# Shaping a minibinder against a lipocalin-like protein

This site on a lipocalin-like domain-containing protein from Cytophagales mixes aromatic and aliphatic side chains with charged and polar ones, spread across helices, strands and loops. A binder has to cover the greasy patches without leaving polar groups buried and unpaired.

The target sequence: MRTISLLITLIILLNRPSVEGKWKMVRDESFENILTSPNFQMQDEQQQKALFETFNKILNGFYYDFRKDTVYFTDFKNHEIVELKGIYWIDADTLIIGQTNKIYLQKYIISKLDANELHLKLIHPKDGTVFNSRMMFKKE

The starting design, an 89-residue minibinder: MNEELRRRLRRALRRIDEDRDEVIDELEEILDEMEEDDDVDPEVFSDYAEVLLRLLLGPDGERYLGALASAYGAMKELFRVMLDIVRSQ

This is the structural model for those sequences.
């Protein structure tokens, strides 16, 4: 009798983590890849510091706030953080975000999702390939 | 506007090794135009980042394009910082 397995599966599906909630970026592996590249390490200390501080400014200000059908997310305008609004949906493992009044879609592979962690990999807009670097978020 | 920007960026990409200072000046002009326009296509940002990352990180710089991950305003600010670094080299 496999009834217990079916019940366990249903309970797991009913309790699956969703993207809903507010997620703050805590790490971006693409930033780290730039900072550790050989050519970047040949820059002088002031140049390295300027780029490092800019990456941290972006990390500290960036979040996604996924509601039922809408997402609020941050961007920069005139060196200030602004909140933007869009719609989102998920097609298999692909997170798709459409900003209000923009034609373009942002697409990501969800490479990890649990109650506290969200990892995204950017899908290249030109050719649809998936970058290996992760944007890494923690739930607030 | 976006077709023109992409044409200029593709030309700049071909000239990186021979006309570096002129490419840097062209990137600054393009960035100024992009900062005035809220509707720049993602492909323009991608083309811009390719030229800029090759100037900053060398011939394989485009492998680092994942840094384009999220918001176009954040990318414009990042581009400005990187361009300043490239200009001071």

All structures here are predicted, and every outcome comes from comparing predictions rather than from measurement. Each step mutates the current lead, initially the starting design; mutations always refer to the binder.

## 1. L56F

L56, in binder helix 3, only grazes target N39, Q43 and L51. Following L56F, the complex shows essentially unchanged predicted binding, and the mutation is dropped. F56 rests against target L51 and makes a backbone hydrogen bond to N39, but binder L57 loses target I34 and F40, so gain and loss may cancel.

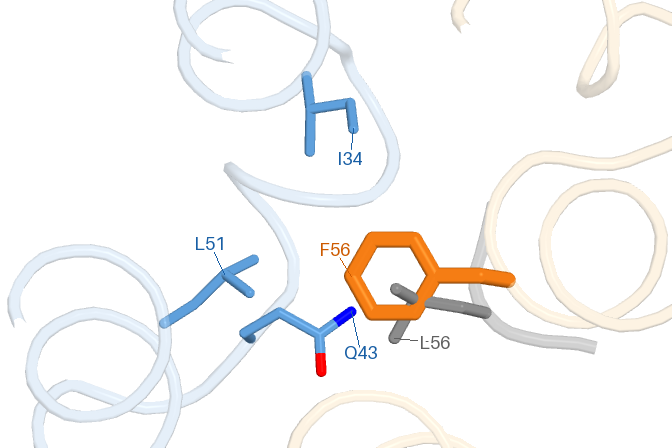
L56F beside target I34, Q43 and L51, with the old side chain gray, the new one orange and target residues blue. Here and below, any dashes link polar atoms that lie close in one sampled model; the text goes by what most predictions agree on, which may be fewer bonds.

## 2. A71D

A71, in the loop between binder helices 3 and 4, sits against target D75. When it comes to A71D, predicted binding gets far worse, so alanine stays. The variant cannot be placed reliably, but repulsion between two neighboring carboxylates is a likely cause.

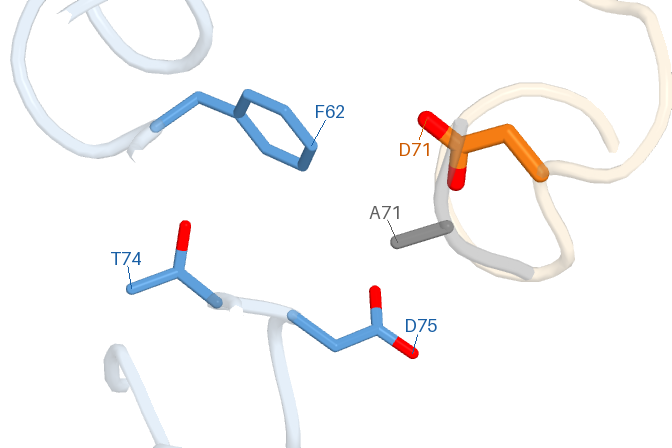
A71D, laid onto the earlier design's pose, with target F62, T74 and D75.

## 3. R6M, G58A, Y64F

R6 in helix 1 lies near the similarly charged target K126. In the binder loop, G58 brushes target N39, and Y64 contacts target N33, I34 and S37. This set versus the current lead: predicted about equivalent, not kept. M6 and F64 have no stable partners, A58 still brushes N39, and binder E77 loses its salt bridge to target K57. Relieving the charge repulsion may offset these losses.

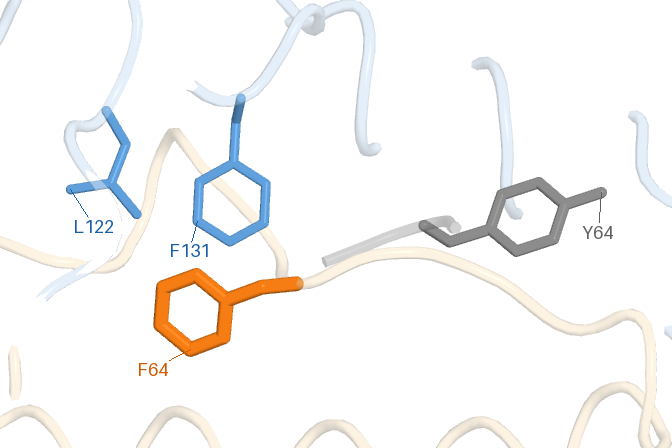
Y64F with target L122 and F131, the old binder laid onto the new pose.

## 4. D41E, G58I, V81D

Loop residues D41 and G58 lightly touch target Y104 and N39, respectively; V81 in helix 4 nestles against target A50, L51 and T54. Following these mutations, the complex shows severely impaired predicted binding, and the lead stands. E41 contacts target Y104, I58 reaches target I34, and D81 hydrogen-bonds to target T54. Placing a charge on a largely nonpolar patch is a plausible cost, though binder L57 also loses hydrophobic contacts.

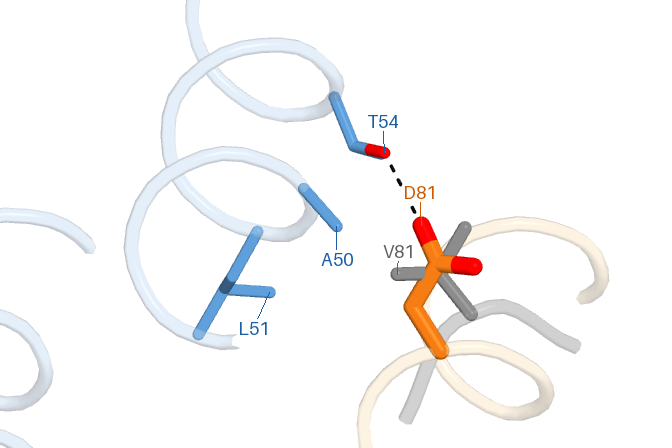
V81D with target A50, L51 and T54.

## 5. D39L, L57A, L65I

Loop residue D39 forms a salt bridge with target K102, L57 in helix 3 covers target I34, N39 and F40, and loop residue L65 meets target F131. With this trio, modelled binding gets worse, and none is kept. I65 retains its partner, but L39 has none and A57 scarcely reaches the target. Either the lost ion pair or the lost packing could be responsible.

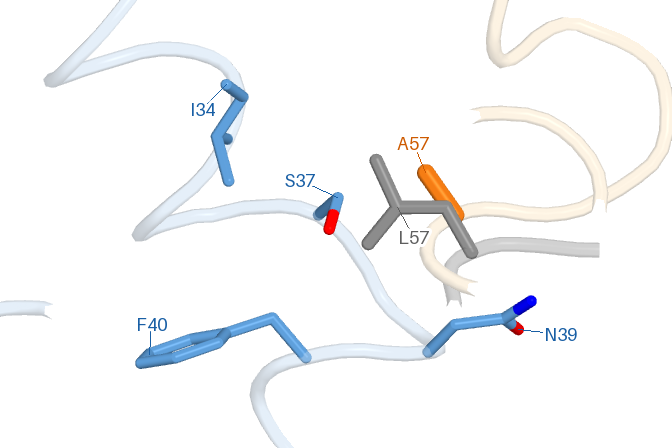
L57A with target I34, S37, N39 and F40.

## 6. I85T

I85 in helix 4 lies against target Q47 and makes a backbone hydrogen bond to it. I85T versus the current lead: predicted worse, not kept. T85 still touches Q47 but loses that bond, and binder L57 slips off target F40. A larger nonpolar side chain probably seats this end of the helix better.

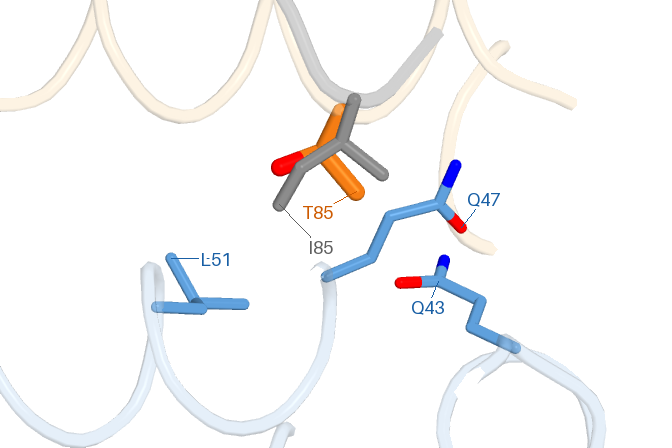
I85T with target Q43, Q47 and L51.

## 7. P42T

P42 in helix 3 rests on target Y104 and P125. Following P42T, the complex shows much the same computed binding, so proline stays. Threonine keeps both contacts, suggesting that another compact side chain can do this job.

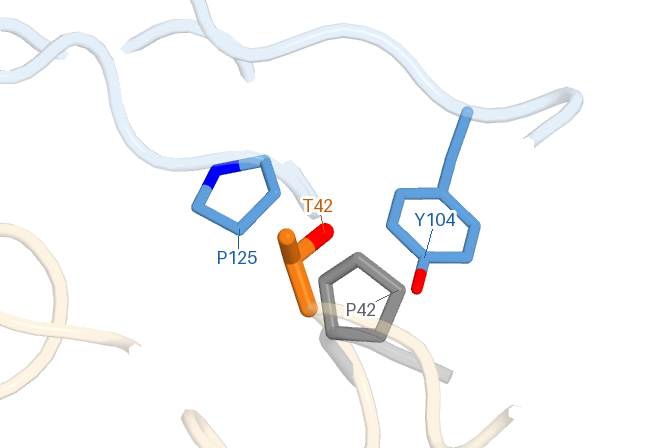
P42T with target Y104 and P125.

## 8. E43Y, L53S, A69K

In helix 3, E43 contacts target K126 and L53 skims target I34. Loop residue A69 touches target M135 and hydrogen-bonds through its backbone to Y108. As for this combination, predicted binding stays about where it was, and so does the lead. Y43 adds packing and a hydrogen bond to the backbone of target P125, S53 has no lasting contact, and K69 merely grazes target L122. Binder S70 takes over bonding to target Y108, perhaps compensating.

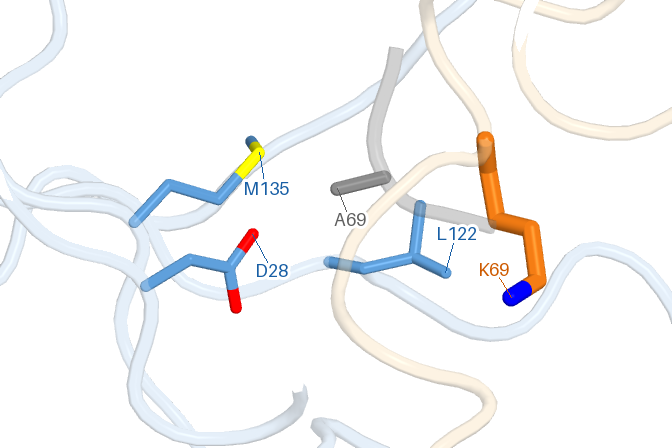
A69K with target D28, L122 and M135.

## 9. P42S, A71I, E77D

P42 touches target Y104 and P125, A71 touches target D75, and E77 in helix 4 pairs with target K57. These three versus the current lead: predicted worse, discarded. S42 keeps only target Y104, I71 shifts to target F62, and D77 trades the salt bridge for a hydrogen bond to the backbone of target H79. Aspartate's shorter reach may matter, but no single mutation is isolated.

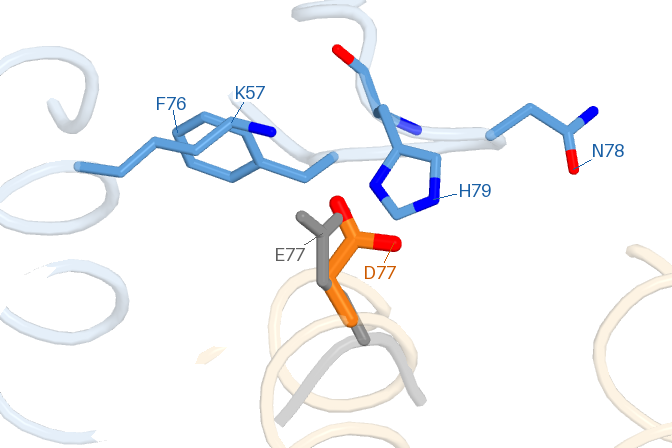
E77D with target K57, F76, N78 and H79.

## 10. Y72P

Y72, at the start of helix 4, makes only glancing contact with target D75 and Q106. Following Y72P, the complex shows greatly improved predicted binding, and this variant becomes the current lead. P72 touches just as little, but binder L78 gains target T54 and I58, while binder I85 gains target Q43 and loses its hydrogen bond to Q47. Proline restricts the backbone and often suits a helix's first turn, so it may help position helix 4.

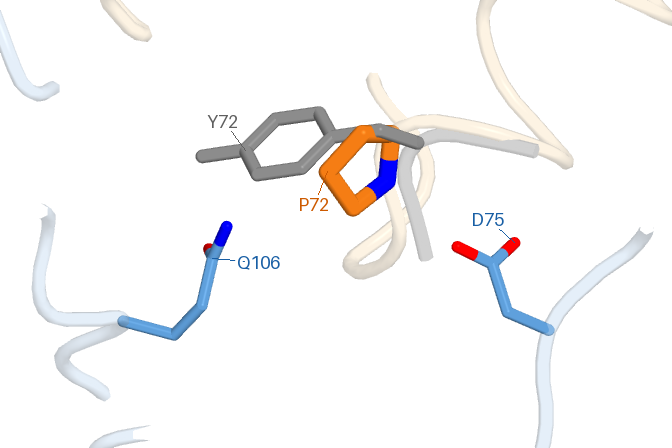
Y72P with target D75 and Q106.

## 11. G66Q, S70I, A71R

In the loop, G66 skims target S30, F131 and S133, the backbone of S70 hydrogen-bonds to target Q106, and A71 meets target D75. When it comes to these mutations, predicted binding stays roughly level, and they are dropped. Q66 hydrogen-bonds to target N33 and S133, and I70 contacts target F62. R71 lies across target F62, Y64, F73 and D75, bonding to that tyrosine and the T74 backbone. The contacts do not explain why this brings no gain.

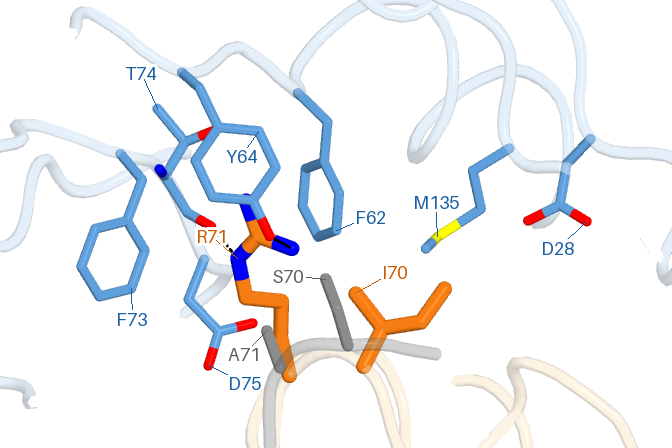
A71R and S70I with target D28, F62, Y64, F73, T74, D75 and M135.

## 12. A67K, S70N, M82W

Loop residue A67 brushes target S30, F31 and I34, S70 bonds to target Q106, and M82 in helix 4 contacts target L51 and F55. This set versus the current lead: predicted worse, not kept. K67 makes only faint contacts, N70 hydrogen-bonds to target Y108, and W82 adds target I34. Lysine near nonpolar residues or tryptophan's bulk may outweigh the additions.

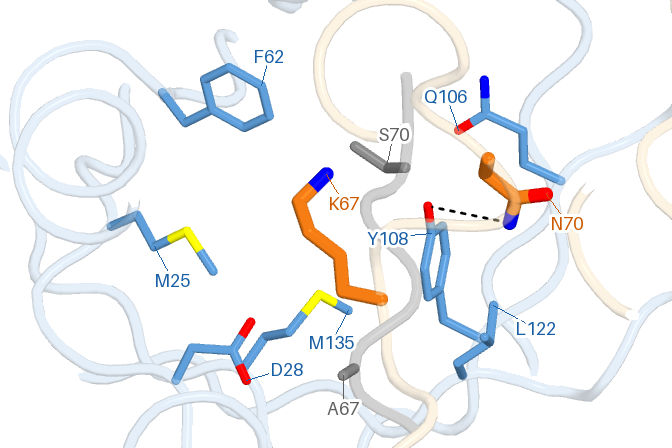
A67K and S70N with target M25, D28, F62, Q106, Y108, L122 and M135, the old binder laid onto the new pose.

## 13. G61Y

Loop residue G61 has no consistent target partner. Following G61Y, the complex shows about the same modelled binding, and glycine stays. Tyrosine finds no partner either, probably because this position lies outside the interface.

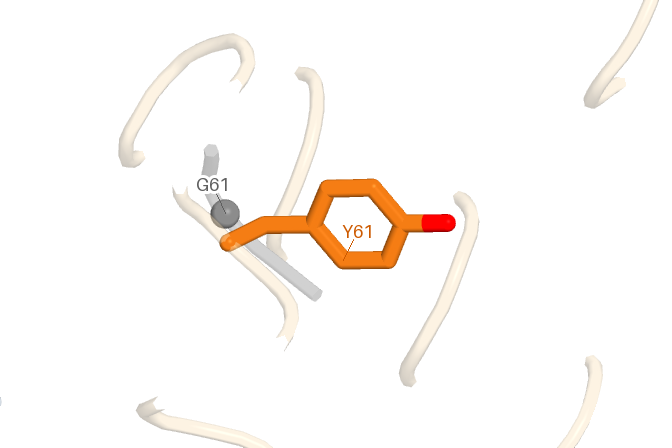
G61Y, with no target residue near enough to draw.

## 14. L53E, L57M, E77Y

L53 grazes target I34; L57 covers target I34 and F40 and bonds through its backbone to N39. E77 now rests on target F76 and H79, hydrogen-bonding to the histidine. With these mutations, predicted binding gets far worse, and the lead stands. E53 has no stable contact, M57 touches target I34 and S37, and Y77 lies on target T54, K57 and F76 without the H79 bond. Losses at binder positions 57 and 77 may both contribute.

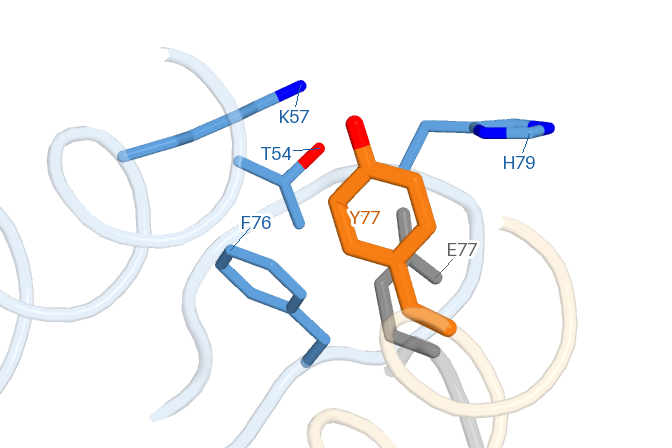
E77Y with target T54, K57, F76 and H79.

## 15. Y64D

Binder Y64 leans from its loop onto target N33, I34 and S37. Y64D versus the current lead: predicted about equivalent, not kept. D64 moves to target F131, which binder L65 gives up, while binder E62 picks up target S30 and N33. The loop appears to exchange one set of contacts for a comparable one.

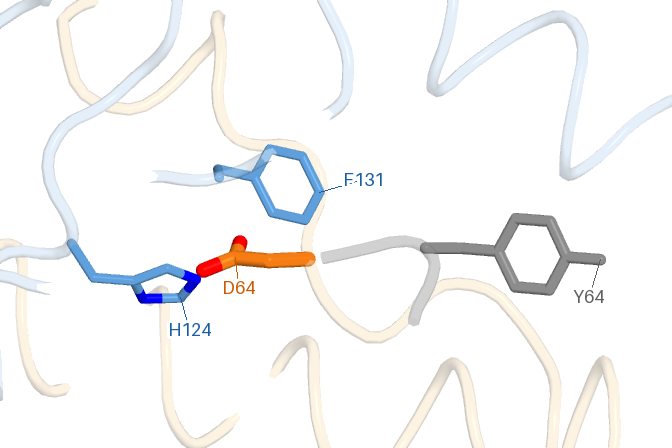
Y64D with target H124 and F131, the old binder laid onto the new pose.

## 16. E77H

E77 contacts target F76 and H79, with a hydrogen bond to the latter. Following E77H, the complex shows impaired predicted binding, so glutamate stays. H77 retains only target F76. Together with steps 9 and 14, this suggests that both glutamate's length and its carboxylate matter.

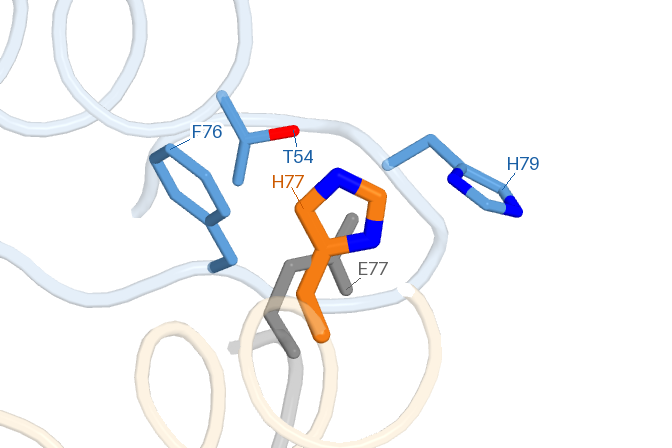
E77H with target T54, F76 and H79.

## 17. Y64D, A71R, L78T

Binder Y64 touches target N33, I34 and S37, A71 meets target D75, and L78 in helix 4 sits against target T54, F55 and I58. When it comes to this combination, predicted binding gets better, and it becomes the current lead. D64 contacts target F131 and hydrogen-bonds to S133. R71 again spans target F62, Y64, F73 and D75, bonding to Y64 and the T74 backbone, while T78 makes only light contact. Y64D was neutral alone, A71R was part of a neutral set, and L78T is untested alone, so the gain may depend on their combination.

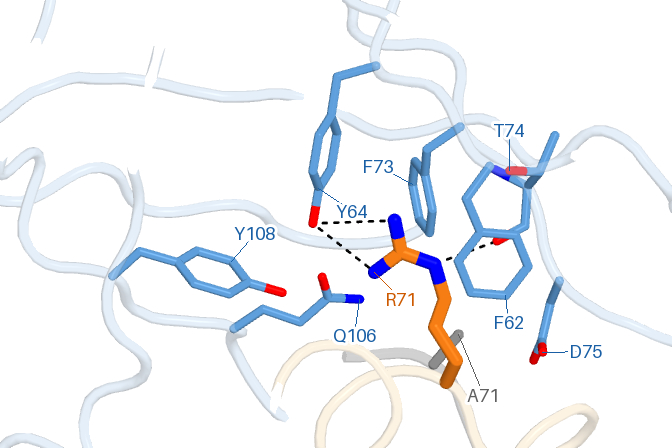
A71R with target F62, Y64, F73, T74, D75, Q106 and Y108.

## What this target wants

The best design carries Y64D, A71R, Y72P and L78T, and is predicted to bind far better than the start, with a confidently modelled interface.

Its sequence: MNEELRRRLRRALRRIDEDRDEVIDELEEILDEMEEDDDVDPEVFSDYAEVLLRLLLGPDGERDLGALASRPGAMKETFRVMLDIVRSQ

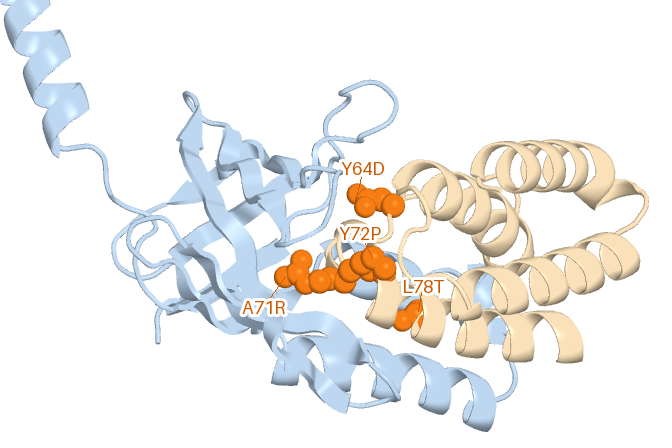
The final complex, with the target pale blue, the binder pale orange and side chains that differ from the start as orange spheres.

The predictions favor proline at binder position 72, the clearest single gain, apparently through backbone shape. In the preceding loop they favor arginine at 71, lying along the target's aromatic strand residues near D75, and aspartate at 64, bonding to target S133, at least when both accompany threonine at 78.

Along the binder's helices, they favor keeping leucine at 57 against target I34, glutamate at 77 reaching target K57 and H79, valine at 81 and methionine at 82 on target L51, and isoleucine at 85 beside target Q47. Single mutations support 77 and 85; the evidence for 57, 81 and 82 comes from combined changes. Position 42 accepts proline or threonine against target Y104 and P125.

The predictions argue against aspartate at binder position 71 and, less directly, against charge at 81, a shortened side chain at 57, or losing the salt bridge from D39 to target K102. They also discourage adding bulk simply to make contacts, since a busier interface does not reliably improve computed binding.